# Substitutions in a minibinder against a putative glutaredoxin

The target is putative glutaredoxin.1 from Actinomycetes.

Target sequence: MQGTVTMYSTTWCGYCRRLKSQMDREGIAYNEINIEQDPESAAFVEKVNNGNQTVPTVLITPHGGGEDVVMTNPSLMQVRQALAG

Starting binder sequence: SPKKKLKILKKVFKKIFDKGKMDLENLEGVAKEMDKLMSEIKKASPKNKDKVLEEVIKRAKEMYKALPKEDREGPVIPPSKAVLKKIKDRFLN

Predicted complex (target, then binder):
Amino acid sequence: MQGTVTMYSTTWCGYCRRLKSQMDREGIAYNEINIEQDPESAAFVEKVNNGNQTVPTVLITPHGGGEDVVMTNPSLMQVRQALAG
Amino acid sequence: SPKKKLKILKKVFKKIFDKGKMDLENLEGVAKEMDKLMSEIKKASPKNKDKVLEEVIKRAKEMYKALPKEDREGPVIPPSKAVLKKIKDRFLN
């Protein structure tokens, strides 16, 4: 699937840093949104995580239409599988 | 009071350290943020210390809520017992 990858993060998020490093190494393009001073993004993350602003949260927006895919604290493999699918 | 609020802050820090498995990179990031929070308390004037502690406690609670509860698929690099103890002692004692 062709899609836009968005990763929601904080400055202190070690899992976010690791996932970014892994995506960079595999050539996976992504946008990063730091939720610490972005209330709209924080609210979205909170909504999809049962009231918690859990990071990293990854959103994949398909280019050809279709439903967005949201993943909480995914592995690189899970991101790759979602993009392939 | 500032003394009481500092106790509350330490309890929140303890909850953060106790939440799930924490790999080395996440522990280092959390510790860096906790250092920043403690620095803000140190810089606060005596007049403002209680209010700054209140704000720092709120930010620490948000940090606790932002930590994932479930392990990721894939490798986890746990901190050594020595590293974990050193960092915990810095913030909890």

All structures and binding effects here are computed rather than measured, so they may be mistaken.

## The helices and loops around target Trp12 and Arg18

What does p.Gly29Trp/p.Ala66Ser do to the starting binder?

Result: It is predicted to bind far more weakly. Originally, binder Gly29 grazes target Trp12, while binder Ala66 rests against that ring and shares a backbone hydrogen bond with target Val55. The new design cannot be placed reliably, so crowding by the added tryptophan is only a possibility.

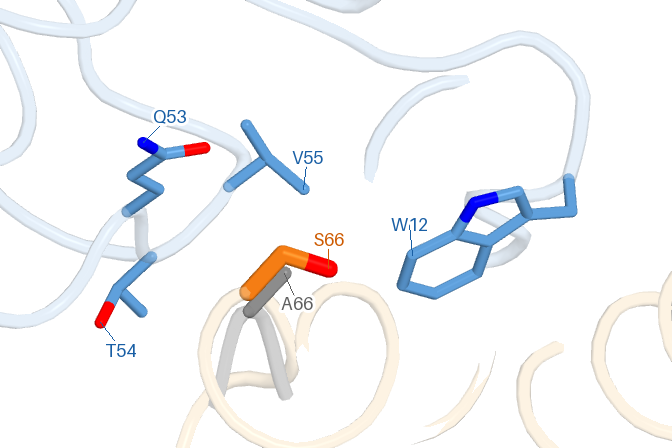
Binder p.Ala66Ser is overlaid on the earlier pose near target Trp12 and Val55, with the old side chain gray, the new one orange and target residues blue. Throughout, dashed lines are the polar contacts of just the one model drawn; the text counts only contacts that most of the models share.

How does p.Glu33Met/p.Lys65Leu compare with the same starting binder?

Result: The pair is predicted to be highly damaging. Binder Glu33 lies against target Trp12, near the like-charged target Glu36, and binder Lys65 skims target residues 52 to 54. Methionine might ease the repulsion, but no dependable pose emerges, and the old contacts do not explain the loss.

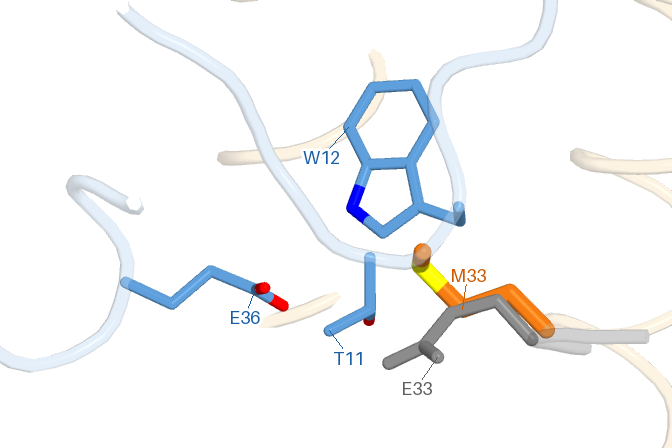
Binder p.Glu33Met is overlaid on the earlier pose beside target Thr11, Trp12 and Glu36.

What happens with two loop substitutions, p.Asp23Gln/p.Glu73His?

Result: They are predicted to be tolerated, and the starting binder remains the current lead. Binder Gln23 still touches target Tyr15 but lacks the aspartate's salt bridge to target Arg18. Binder residue 73, previously in faint contact, now meets Tyr15 and hydrogen-bonds to target Asn73. Gain and loss may cancel.

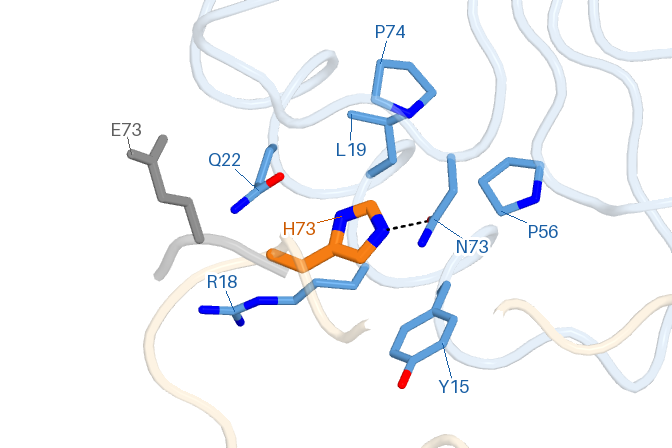
Binder p.Glu73His appears near target Tyr15 and Asn73, with the old binder overlaid on the new pose.

And p.Glu25Lys/p.Pro75Val?

Result: This design is predicted to bind more weakly. In the current lead, target Arg18 forms a salt bridge with binder Glu25 and a hydrogen bond with the backbone of binder Pro75. Lysine could repel that arginine, although the new pose is too uncertain to tell.

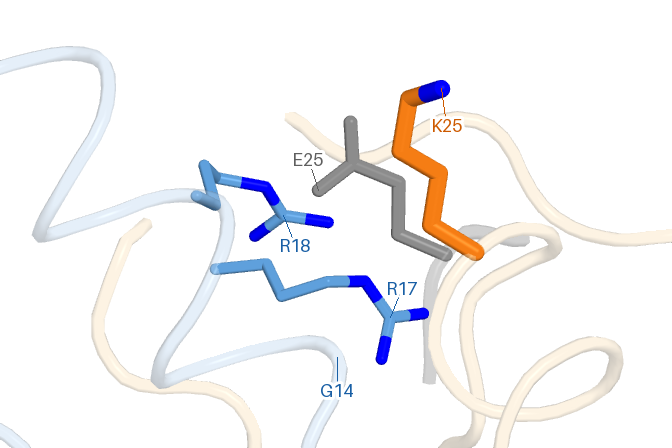
Binder p.Glu25Lys is shown with target Gly14, Arg17 and Arg18.

## Helix 2, the end of helix 3 and the following loop

Where does p.Leu67Val/p.Asp71Pro fall?

Result: It is predicted to bind more tightly and becomes the current lead. Binder Val67 touches target Trp12 as leucine did, and binder Pro71 brushes target Tyr15 and Asn73, where aspartate had no lasting contact. Binder Lys65 gains a salt bridge to target Glu46 and a backbone hydrogen bond with target Gln53, while binder Asp23 loses its bridge to target Arg18. Proline may stiffen the loop and valine may let it settle differently, but their effects cannot be separated.

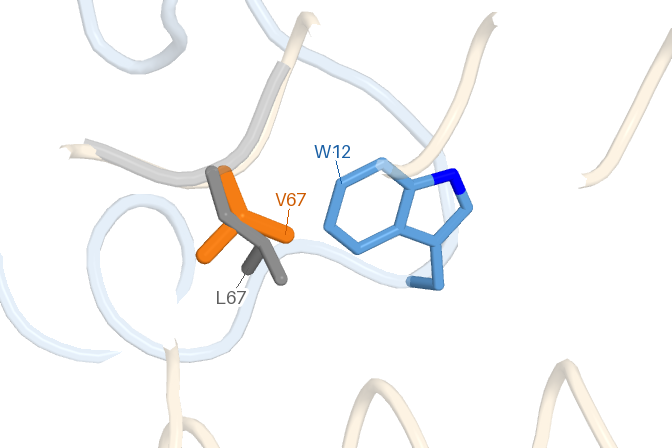
Binder p.Leu67Val is shown beside target Trp12.

On that background, what follows from p.Glu25Ala/p.Lys65His?

Result: Weaker binding is predicted. Binder Ala25 cannot keep the salt bridge to target Arg18. Binder His65 trades the lysine's links to target Glu46 and Gln53 for hydrogen bonds with target Asn52 and Thr54, and binder Glu73 loses a hydrogen bond to target Gln78. The new contacts probably fail to repay the lost charge pairing.

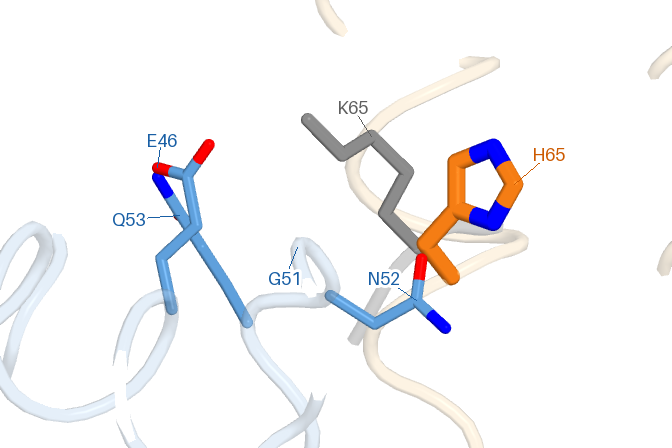
Binder p.Lys65His is shown with target Glu46, Asn52 and Gln53.

What should we expect of p.Asn26Gln/p.Arg72Pro?

Result: This design is predicted to bind far more tightly and takes over as the current lead. Binder Asn26 only leans on target Tyr15, whereas the longer Gln26 also hydrogen-bonds to the backbone of target Gly14 and Tyr15. Binder Pro72 gives up the arginine's hydrogen bond to Tyr15 but stays against that residue and target Asn73, and it removes a positive charge beside target Arg18. Binder Asp23 regains its bridge to Arg18 and adds a backbone hydrogen bond to Tyr15. Longer reach, less repulsion and a stiffer loop could all contribute.

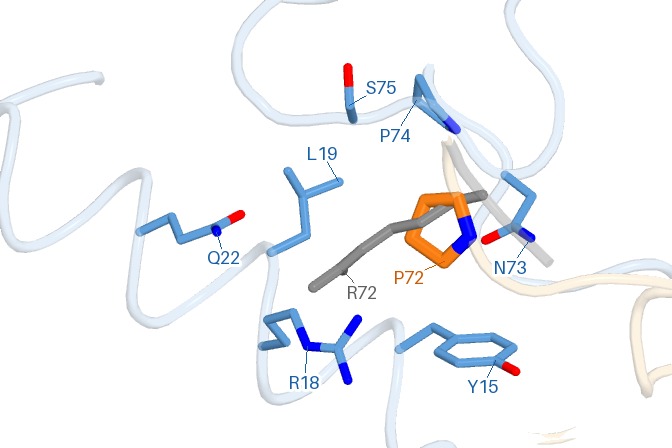
Binder p.Arg72Pro is shown with target Tyr15, Arg18 and Asn73.

## The side chains facing target Trp12 and Tyr15

How do two aromatic substitutions, p.Asp23Tyr/p.Glu25Trp, fare?

Result: They are predicted to be severely damaging. In the current lead, binder Asp23 pairs with target Arg18, and binder Glu25 with both target Arg17 and Arg18. The tyrosine keeps a backbone hydrogen bond to target Tyr15, and the tryptophan lies against target Gly14, Tyr15 and Arg18, but the salt bridges vanish. Ring contact seems a poor replacement for acids at this positive patch.

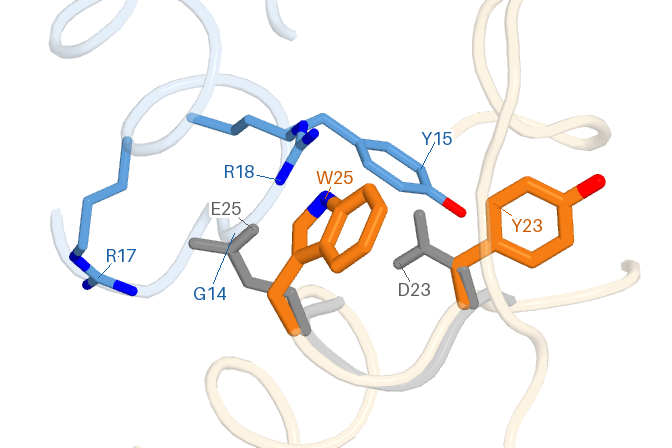
Binder p.Asp23Tyr/p.Glu25Trp is shown with target Gly14, Tyr15, Arg17 and Arg18.

What about p.Val67Met/p.Ala82Ser?

Result: The design is predicted to bind more weakly. Binder Met67 still meets target Trp12, binder residue 82 has no stable target contact in either form, and binder Ala66 gains contact with target Gln53. These contacts leave the decline unexplained.

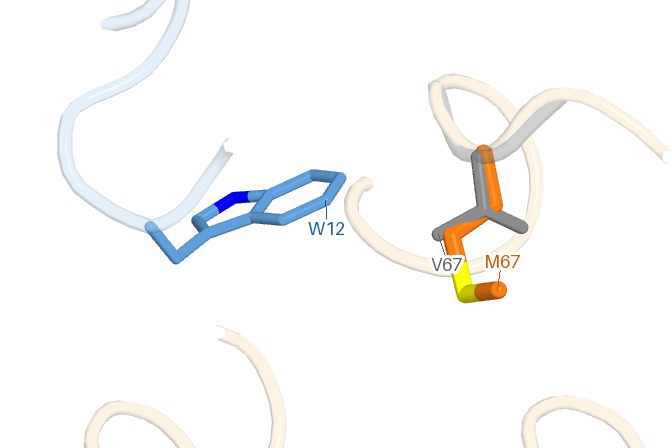
Binder p.Val67Met is shown beside target Trp12.

Which way does p.Asp23Trp/p.Val30Phe move the prediction?

Result: Much weaker binding is expected. Binder Trp23 touches target Tyr15 but loses the backbone hydrogen bond to it and the bridge to target Arg18. Binder Phe30 contacts target Trp12 as valine did, while binder Lys65 no longer rests against target Gln53. Since glutamine was tolerated at position 23 earlier, bulk at either site may matter more than the lost charge.

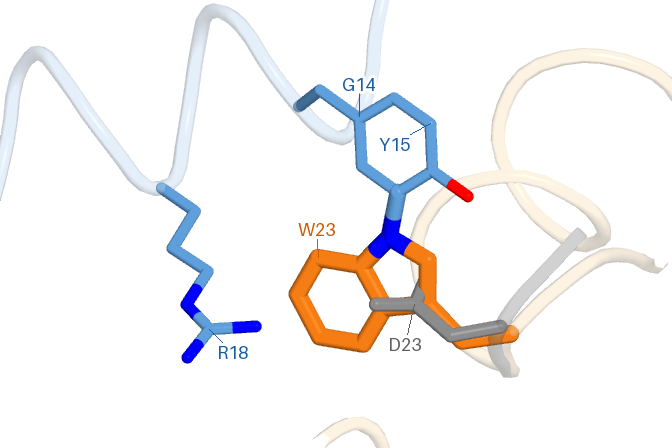
Binder p.Asp23Trp is shown with target Gly14, Tyr15 and Arg18.

What comes of p.Gln26Phe/p.Ala66Phe?

Result: It is predicted to bind far more weakly. Both rings touch more of the target, with binder Phe26 spanning target residues 12 to 15 and binder Phe66 reaching target Ile35, Val45, Glu46 and Thr54. However, the glutamine's hydrogen bonds disappear, as does the backbone bond between binder Lys65 and target Gln53. Broader contact apparently cannot make up for well-placed polar bonds.

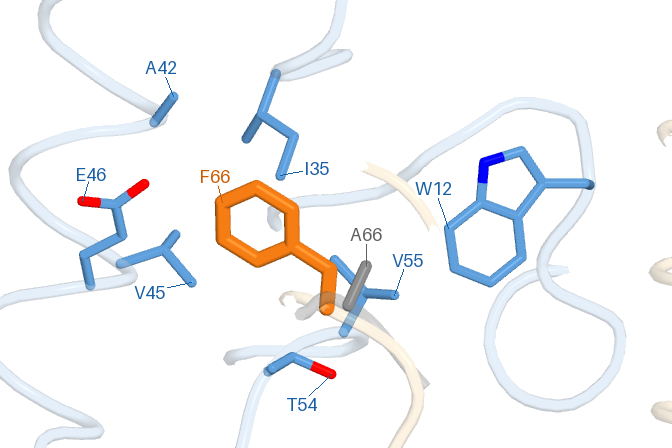
Binder p.Ala66Phe is shown with target Trp12, Ile35, Val45, Glu46 and Thr54.

How does the current lead respond to p.Met22Arg/p.Met63Tyr?

Result: The pair is predicted to be very damaging. Binder residue 22 loses its glancing contact with target Tyr15. Binder Tyr63 stays on target Trp12, but binder Val30 leaves that ring, binder Asp23 loses its backbone bond to Tyr15, and binder Lys65 swaps its bridge to target Glu46 for contacts with target Asn52 and Thr54. Such scattered changes suggest a shift in how the binder sits.

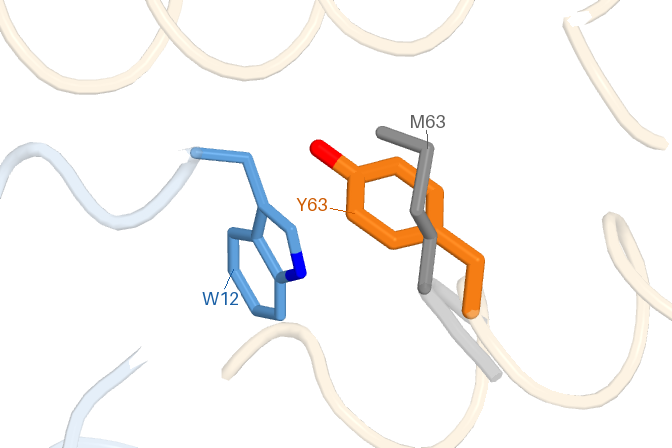
Binder p.Met63Tyr is shown beside target Trp12.

What is the effect of p.Glu25Asp/p.Val30Met?

Result: Binding is predicted to weaken sharply. Aspartate keeps the charge of binder Glu25 but may be too short to reach target Arg17 and Arg18, while methionine may overfill the space binder Val30 occupies beside target Trp12. Without a trustworthy pose, both ideas remain conjecture.

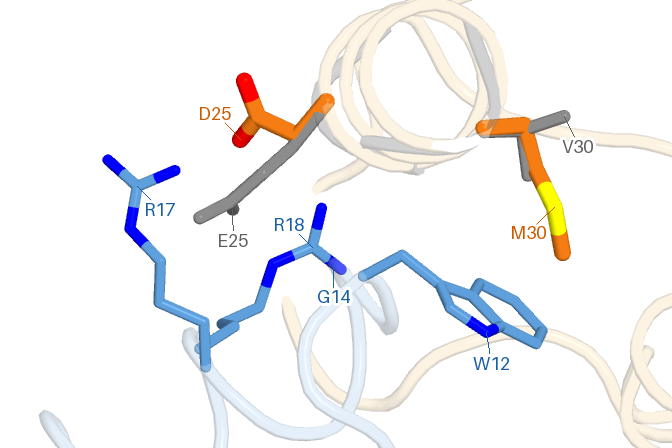
Binder p.Glu25Asp/p.Val30Met is overlaid on the earlier pose near target Trp12, Gly14, Arg17 and Arg18.

## The stretch along target Thr54, Val55 and Asn73

Where does p.Val30Tyr/p.Pro68Leu land?

Result: This design is predicted to bind much more weakly. In the current lead, binder Val30 touches target Trp12, and binder Pro68 nestles among target Tyr15, Thr54 and Asn73. No reliable arrangement is found afterwards, so added bulk and lost loop rigidity are only plausible causes.

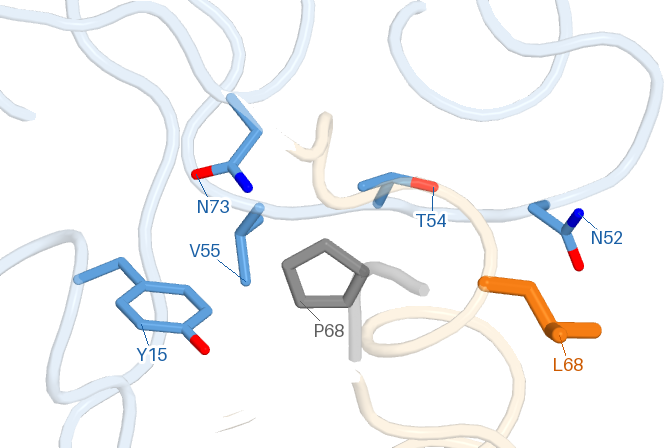
Binder p.Pro68Leu is overlaid on the earlier pose near target Tyr15, Thr54 and Asn73.

What does p.Ala66Gly/p.Glu70Arg bring?

Result: It is predicted to be tolerated, with about the same binding, and the current lead stays. Binder Gly66 loses the alanine's contact with target Trp12 but keeps the backbone hydrogen bond with target Val55. Binder residue 70 keeps its backbone bond to target Asn73 despite the charge reversal. Both positions seem to work mainly through the main chain.

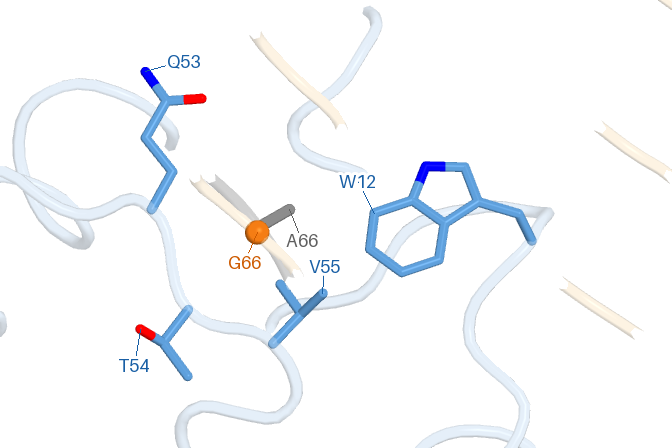
Binder p.Ala66Gly is shown with target Trp12, Gln53, Thr54 and Val55.

How does p.Glu25Gln/p.Pro68Val compare?

Result: The pair is predicted to be strongly damaging. Glutamine matches binder Glu25 in length but cannot form its salt bridges to target Arg17 and Arg18. Valine lacks the ring that binder Pro68 sets against target Tyr15, Thr54 and Asn73. The new pose is uncertain, and either change could be responsible.

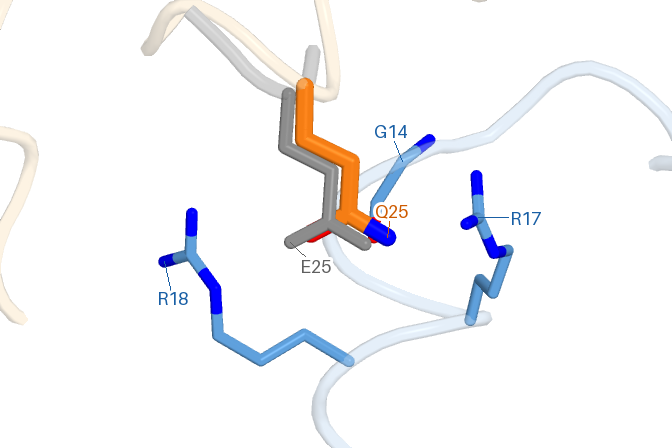
Binder p.Glu25Gln is overlaid on the earlier pose beside target Gly14, Arg17 and Arg18.

## The whole interface

The best design overall carries p.Asn26Gln/p.Leu67Val/p.Asp71Pro/p.Arg72Pro and is predicted to bind far more tightly than the starting binder.

Its sequence: SPKKKLKILKKVFKKIFDKGKMDLEQLEGVAKEMDKLMSEIKKASPKNKDKVLEEVIKRAKEMYKAVPKEPPEGPVIPPSKAVLKKIKDRFLN

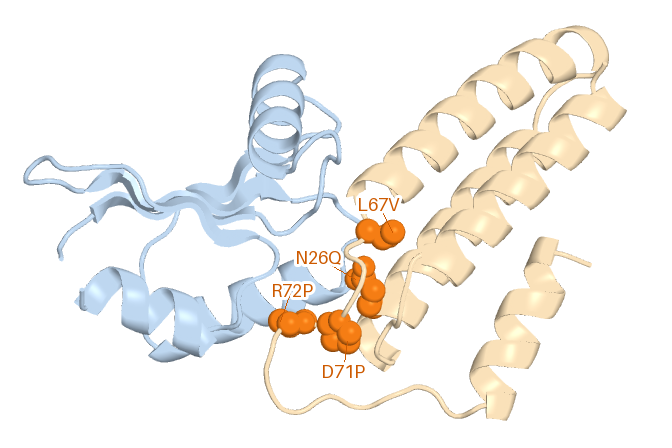
The final complex shows the target in pale blue and the binder in pale orange, with side chains that differ from the start as orange spheres.

Because substitutions come in pairs, preferences at single positions are inferences. Around target Trp12, the predictions favor modestly sized nonpolar side chains: binder Val30, Met63, Ala66 and Val67, with glycine tolerated at 66. Around target Tyr15, they favor binder Gln26, which bonds to the target backbone, and prolines at binder positions 68, 71 and 72.

They also favor matched charges, with binder Glu25 facing target Arg17 and Arg18 and binder Lys65 facing target Glu46. Binder Asp23 pairs with Arg18 too, though its charge appears more dispensable. The binder backbone at 65, 66 and 70 should stay within hydrogen-bonding reach of target residues 53 to 55 and Asn73.

The predictions argue against replacing binder Glu25 or Pro68, placing positive charge beside target Arg18, and putting aromatic bulk at binder positions 23, 25, 26, 29, 30, 63 or 66, even where it would touch more of the target.